The binder covered a surface of an Xcc1710-like domain-containing protein from Gammaproteobacteria, made up of a helix, neighbouring strands and their flanking loops. Exposed nonpolar side chains lay among charged and polar ones. The binder was a 65-residue minibinder with three helices.

Target sequence: MQLNQDTGEGHYQIRGYDKGSIQVNQKKISHSLIVTPDKLIDPWPPRSLAELHPSHFRDLLALHPSIILLGTGEQLVFPHPALLDVFYRENIGIEVMNNGAACRTYAVLMSEGRQVAAALLIAG

Starting binder sequence: MSRVYRELAEAFEKLPAEQAIEVLHEILRSYERGFRNGRISAEEYDKAAEALLELIEREERRARQ

The predicted pose of the binder on its target:
């Protein structure tokens, strides 16, 4: 599915997704990742919400995003609230979605120049 | 309404309303499925649905103009 009008910039675009992979620019990625317009972290170590620990957000927080989309895989699963406390304390907007919704939301926000990060869990 | 949804609403103003509606429904369907499967509570679902339906209605109005 085409998620974005071609802007021609050097930004990281999510160009498609399916149940086991996400295409970022020319690369098809089948493991968890963090993507922002300026940076791609691939692989991102946690493969599921159950593996997710606060230390996994260190690299994400260092990118200083204004908003974060946490993609929990094929289905939306809410993390324990304590995992999200750091984002609220840092005044960072965060929403939890399944990966398809996160990819589409990222495409919209990235195309409008927002400082969005998508952290996407893929079981691999 | 969370900051993510506020920024998303602002971004939608520059996109075709039909595309915005599709994105919002995908998010809403994710919540409906999570609620049906017992993965999120009724409270979590109701809160998200309230915000999403408000945005969907706004975009549907825009599509008719």
């Amino acid at each position: 599915m085409q998620l974005n009008q071609d802007t021609g910039e050097g930004h990281y675009q999510i160009r498609g997704y399916d149940k086991g992979s996400i295409q970022v620019n020319q690369k098809k990625i089948s493991h968890s990742l963090i993507v922002t317009p300026d940076k791609l972290i691939d692989p991102w170590p946690p493969r599921s919400l159950a593996e997710l620990h606060p230390s996994h957000f260190r690299d994400l927080l260092a990118l200083h995003p204004s908003i974060i989309l946490l993609g929990t895989g094929e289905q939306l699963v809410f993390p324990h609230p304590a995992l999200l406390d750091v984002f609220y304390r840092e005044n960072i907007g965060i929403e939890v979605m399944n990966n398809g919704a996160a990819c589409r939301t990222y495409a919209v926000l990235m195309s409008e120049g927002r400082q969005v990060a998508a952290a996407l869990l893929i079981a691999g | 309404m969370s900051r993510v949804y506020r920024e998303l609403a602002e971004a939608f103003e520059k996109l075709p309303a039909e595309q915005a509606i599709e994105v919002l429904h995908e998010i809403l369907r994710s919540y409906e499925r999570g609620f049906r499967n017992g993965r999120i509570s009724a409270e979590e679902y109701d809160k998200a649905a309230e915000a999403l339906l408000e945005l969907i209605e706004r975009e549907e109005r825009r599509a008719r103009q």

All structures and changes in binding described here were predicted, not measured. Each design was made from, and compared with, the best so far, called the reference. Residues belong to the binder unless identified as the target's.

## Design 1

In the Arg3→Leu + Leu15→His + Glu22→Asp + Val23→Trp variant, predicted binding was far weaker than in the starting design. Arg3, in the first helix, had hydrogen-bonded to target Asn91 and lain against target Ile67 and Gly93; leucine kept only the Gly93 contact. His15 lost the nonpolar contact with target Val108, and the shorter Asp22 lost the salt bridge to target Arg104. Trp23 gained packing against target Arg104 and Thr105, apparently too little to compensate.

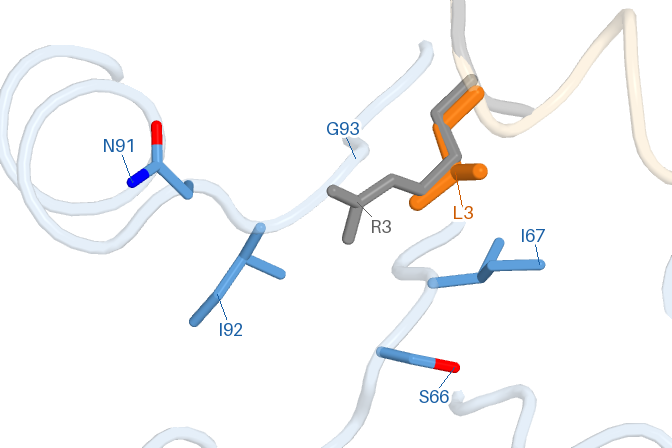
Arg3→Leu near target Ile67, Asn91 and Gly93, with the old side chain gray, the new one orange and target residues blue. Throughout, dashed lines are the polar contacts of just the one model drawn; the text follows the consensus of the predictions, so the two can differ.

## Design 2

Bearing Arg3→His + Arg39→Leu, the binder was predicted to bind much less strongly. No reliable binding arrangement emerged, so the new contacts were unknown. Histidine may have lacked the reach of Arg3 toward target Asn91, while leucine replaced a loop arginine that had rested on target Val77.

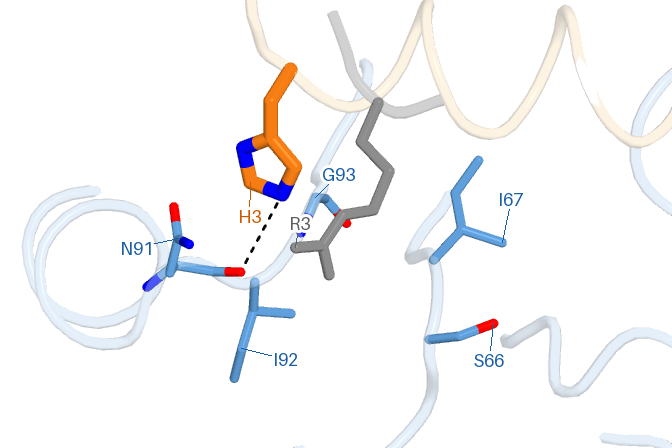
Arg3→His near target Ile67, Asn91 and Gly93.

## Design 3

Glu22→Asp + Gly34→Ala + Ile40→Leu + Glu44→Asn left the binder about equally potent in modelled binding. The added methyl group of Ala34 met target Leu76, and Leu40 preserved the contact with target Phe78. Asp22 and Asn44, however, only grazed target Arg104 and Phe78, respectively. Small gains and losses may have cancelled, and the starting design remained the reference.

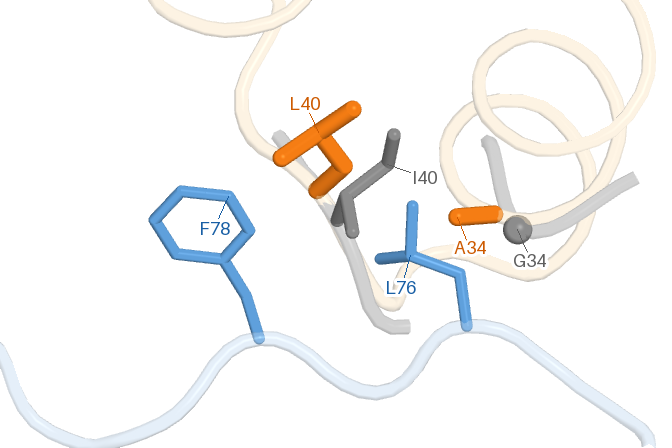
Ile40→Leu and Gly34→Ala beside target Leu76 and Phe78.

## Design 4

Under Arg3→Lys + Ser30→Asp + Asn37→Glu + Lys47→Arg, predicted affinity went up. Lys3 exchanged hydrogen bonds to target Asn91 for bonds to target Ser66, still lying against target Ile67 and Gly93. In the second helix, Asp30 kept serine's bond to the backbone of target Asn98 and added bonds to that residue's side chain and the backbone of target Leu76. Glu37 lost a hydrogen bond to target Gln75, and Arg47 only brushed target Phe78.

The richer hydrogen bonding plausibly helped, although no substitution was tested alone. All four were carried forward in the new reference.

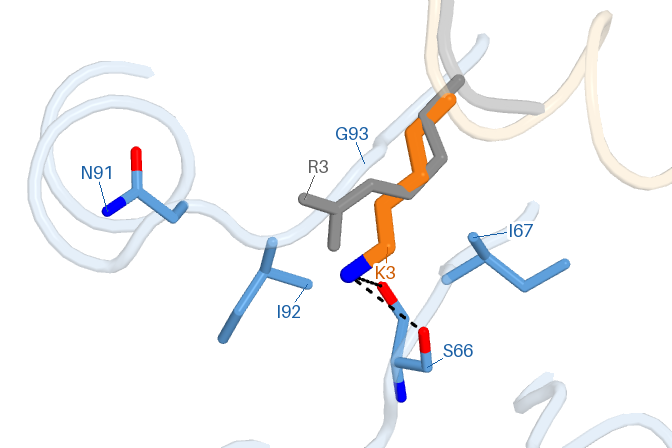
Arg3→Lys near target Ser66, Ile67, Asn91 and Gly93.

## Design 5

In the Ser2→His + Glu22→Lys + Arg33→Glu + Ile40→Arg variant, computed binding was far weaker than in the reference. The model could not place the binder with confidence. Ser2 had hydrogen-bonded to target Glu95, whereas Arg33 had hardly touched the target. Likely liabilities were Lys22, which reversed the charge facing target Arg104, and Arg40, which put a charge where isoleucine had met the nonpolar target Leu76 and Phe78.

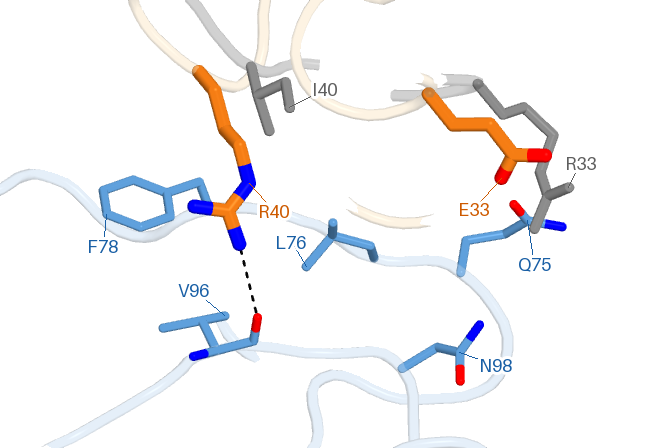
Ile40→Arg and Arg33→Glu near target Leu76, Phe78 and Asn98.

## Design 6

Bearing Tyr5→Phe + Lys14→Gly + Glu26→Arg + Arg39→Gln, the binder was expected to bind much less strongly. Glu26 had formed a salt bridge with target Arg104. Arginine brought a like charge there instead, and the bridge from Glu22 also disappeared, suggesting repulsion despite a new bridge from Asp30. Gly14 gave up the salt bridge to target Glu112, and Gln39 lost a hydrogen bond to the backbone of target Leu76. Phe5 still rested on target Glu95.

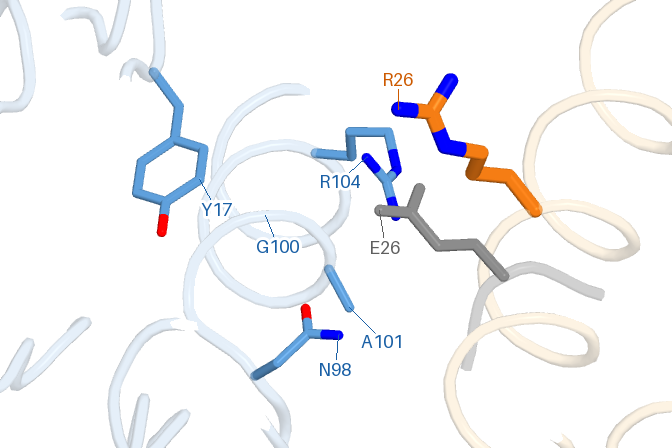
Glu26→Arg beside target Ala101 and Arg104.

## Design 7

Phe12→Leu + Leu15→Phe rendered the binder more potent in predicted binding. Both positions, one in the first helix and one in the following loop, touched target Val108 before and after. Moving the aromatic ring may have improved the fit around this valine, but the contacts did not explain the gain; Glu26 and Asp30 each even lost a hydrogen bond to the target backbone. The pair was retained in the new reference.

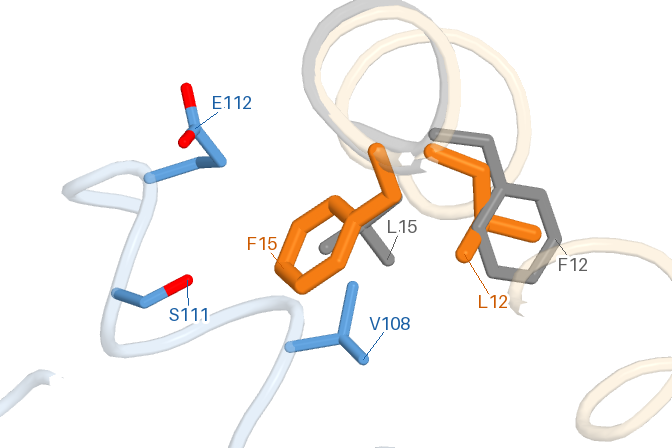
Leu15→Phe and Phe12→Leu near target Val108, Ser111 and Glu112.

## Design 8

Under Lys14→Leu + Ile40→Val + Glu44→Met + Arg47→Thr, modelled affinity went down. In the reference, Arg47 of the third helix now formed a salt bridge with target Glu95, which the short, neutral threonine could not replace. The smaller Val40 kept contact with target Leu76 but lost Phe78. These losses may have accounted for the decline, since Leu14 and Met44 still touched target Glu112 and Phe78, respectively.

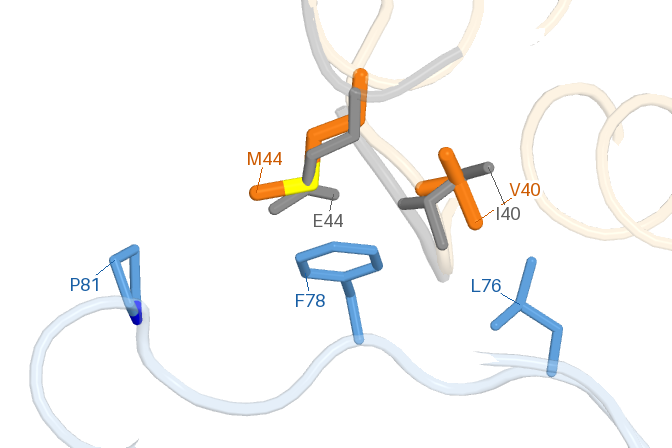
Ile40→Val and Glu44→Met near target Leu76 and Phe78.

## Design 9

In the Tyr5→Thr + Glu10→Leu variant, the predicted interaction was far weaker than in the reference. No dependable model of the complex resulted. Threonine offered less surface than the ring that had covered target Glu95, and leucine could not keep the salt bridge from Glu10 to target Arg114. Their separate effects could not be resolved here.

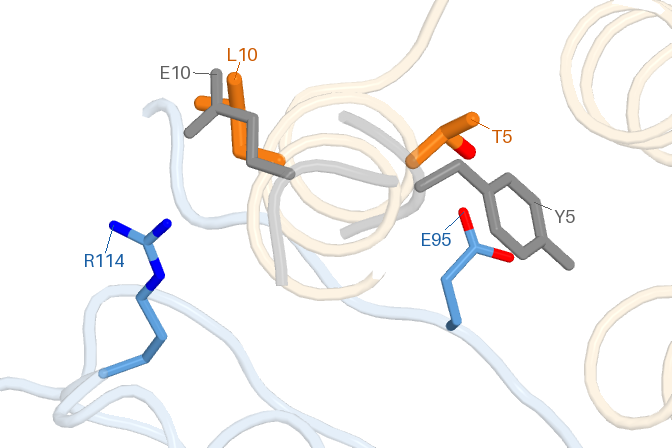
Glu10→Leu and Tyr5→Thr with target Glu95 and Arg114.

## Design 10

Bearing Lys3→Arg + Glu7→Asp + Lys14→Arg + Asp30→Phe, the binder was computed to bind much less strongly. The first three preserved charge: Arg3 bonded to target Asn91 instead of Ser66, Asp7 kept the salt bridge to target Arg114, and Arg14 formed one with target Glu112. Phe30 lay against target Asn98, Gly100 and Ala101 but could not reproduce aspartate's hydrogen bonds, making it the likeliest cause. Ile27 also lost contact with target Met97, and Arg47 its salt bridge.

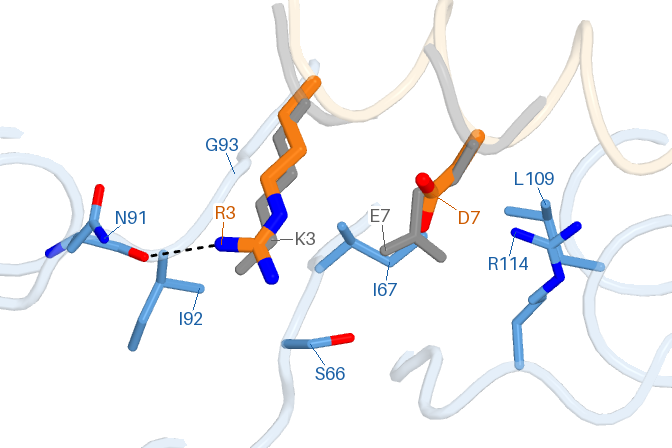
Lys3→Arg and Glu7→Asp near target Ser66, Ile67, Asn91 and Arg114.

## Design 11

Glu10→Tyr + Ala11→Arg + Asp30→Tyr + Glu44→Ile rendered the binder far less potent in predicted binding. Its position on the target was uncertain. Tyr10 removed the charge paired with target Arg114, and Ile44 altered a contact with target Phe78. Crowding was also possible, because large side chains replaced Ala11 against target Glu112 and Asp30 against target Leu76 and Asn98.

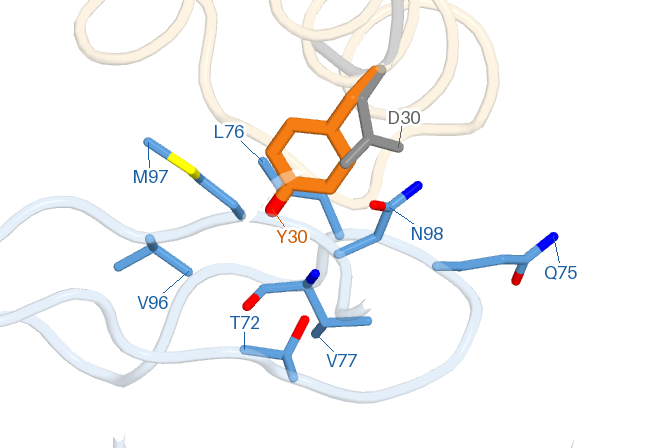
Asp30→Tyr near target Leu76 and Asn98, with the variant superimposed on the earlier design's pose.

## Design 12

Under Val23→Leu + Glu26→Gln, computed affinity went up. Val23 had only skimmed the target helix, whereas the longer leucine packed against target Arg104. Gln26 replaced a salt bridge to that arginine with a hydrogen bond, and Glu22 still supplied a negative partner. Closer packing with a retained polar contact may have outweighed the lost charge and the reduced contact between Asp30 and target Asn98. Both substitutions entered the new reference.

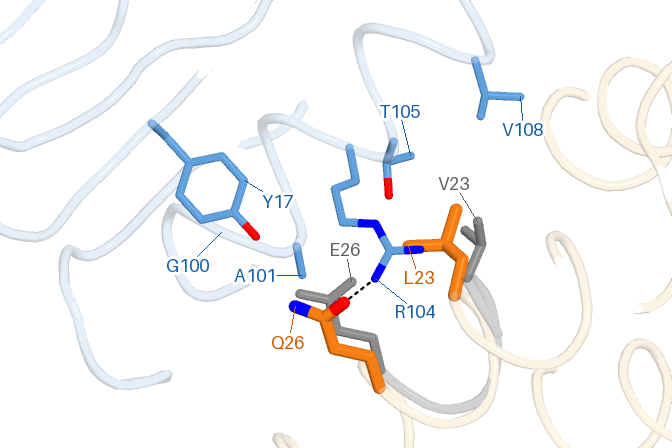
Glu26→Gln and Val23→Leu near target Ala101, Arg104, Thr105 and Val108.

## Design 13

In the Glu10→Met + Phe15→Leu variant, predicted binding was about as strong as in the reference, which was kept. Met10 lay against target Arg114 without a salt bridge. Leu15 still touched target Val108, while Ala11 took over from Leu12 in contacting it. Neither the charge at position 10 nor the ring at position 15 therefore appeared essential in this setting.

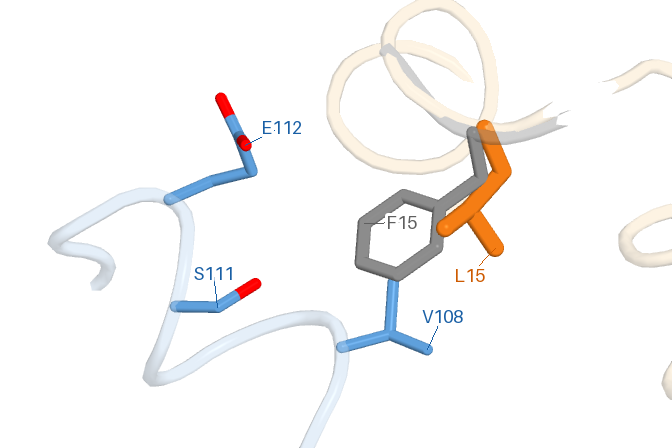
Phe15→Leu near target Val108, Ser111 and Glu112.

## Design 14

Bearing Glu7→Lys + Asp30→Leu, the binder was predicted to bind much less strongly. No convincing docked structure was obtained. Glu7 had rested on target Ile67 and paired with target Arg114, which lysine would probably repel. Leu30 could not maintain the side-chain hydrogen bond to target Asn98.

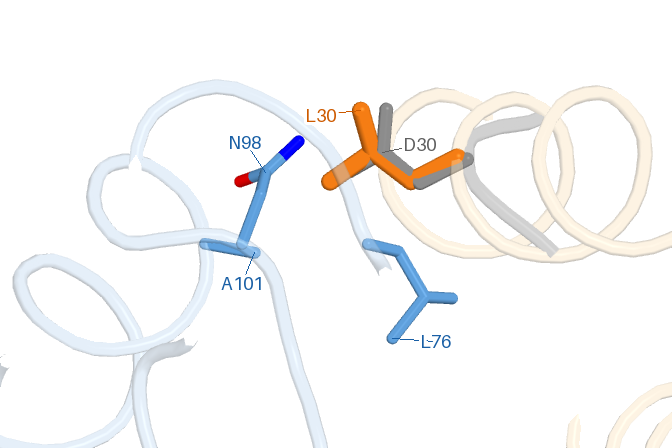
Asp30→Leu near target Leu76, Asn98 and Ala101, with the variant overlaid on the earlier design's pose.

## Design 15

Tyr5→His + Leu8→Ala + Leu12→Ala + Ile40→Lys rendered the binder far less potent in modelled binding. The complex could not be modelled reliably. Leu8 had nestled against target Thr105, Val108 and Leu109, and Leu12 against Val108, so the alanines probably stripped away much of this packing. Lys40 introduced a charge beside target Phe78, and His5 offered a smaller ring to target Glu95.

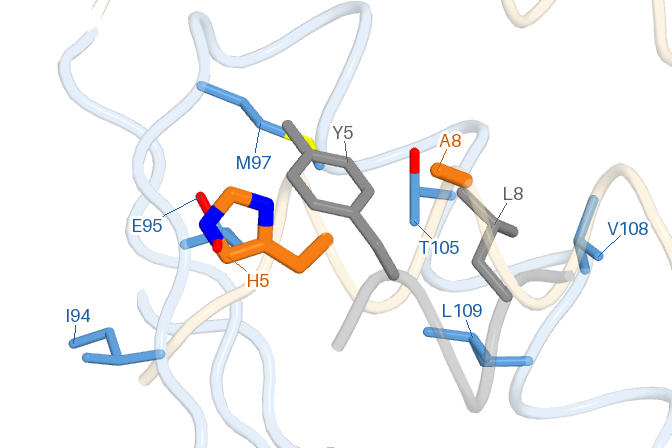
Leu8→Ala and Tyr5→His near target Glu95, Thr105, Val108 and Leu109, with the variant placed on the earlier design's pose.

## Design 16

Under Tyr5→Arg + Asp30→Thr + Ile40→Phe + Glu44→Tyr, predicted affinity fell sharply. The binding geometry was unresolved, so there was no evidence that Arg5 paired with target Glu95. Thr30 may have missed aspartate's hydrogen bond to target Asn98, and two new aromatic rings may have crowded target Phe78.

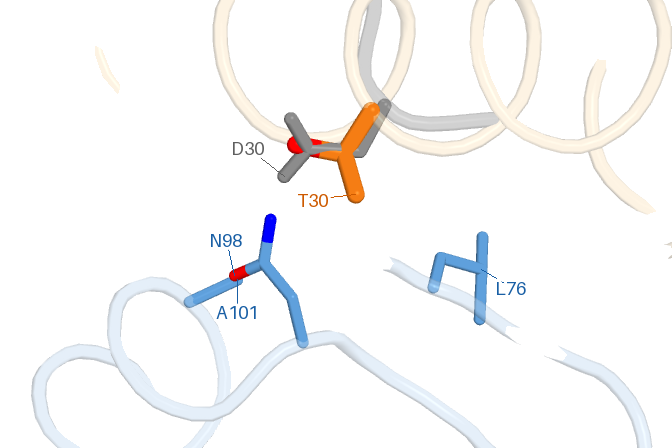
Asp30→Thr near target Leu76, Asn98 and Ala101, with the variant superimposed on the earlier design's pose.

## What the predictions favored

The best overall was design 12, which combined Arg3→Lys + Phe12→Leu + Leu15→Phe + Val23→Leu + Glu26→Gln + Ser30→Asp + Asn37→Glu + Lys47→Arg. Its interface was modelled with confidence, and its predicted binding was far stronger than that of the starting design.

Final binder sequence: MSKVYRELAEALEKFPAEQAIELLHQILRDYERGFREGRISAEEYDRAAEALLELIEREERRARQ

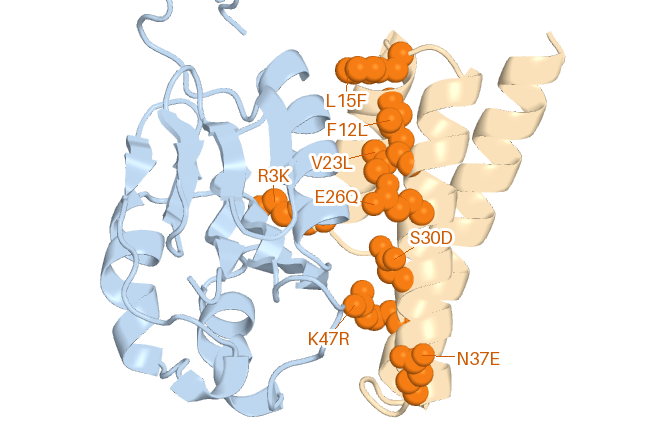
The final complex, with the target pale blue, the binder pale orange and side chains that differed from the start as orange spheres.

Because substitutions came in groups, the preferences at single positions remained inferences. The predictions favored substantial nonpolar side chains on the target helix: Leu8, Leu12 and Phe15 or Leu15 around target Val108, and Leu23 against target Arg104. Val4 and Ile27, never varied, covered the target strand running from Gly93 to Met97, with Tyr5 on target Glu95. Target Phe78 was met by the unvaried Tyr31 and suited isoleucine or leucine at position 40.

Among polar contacts, the predictions favored a long basic residue at position 3, acids at 7 and 22 facing target Arg114 and Arg104, and glutamine or glutamate at 26. They also favored Asp30 bonded to target Asn98, Arg39 at the backbone of target Leu76, and basic residues at 14 and 47 opposite target Glu112 and Glu95. The changes to avoid, as judged by predicted binding, were positive charges facing the target's arginines, bulky or nonpolar residues at 30, charges at 40, and truncation of the leucines around target Val108.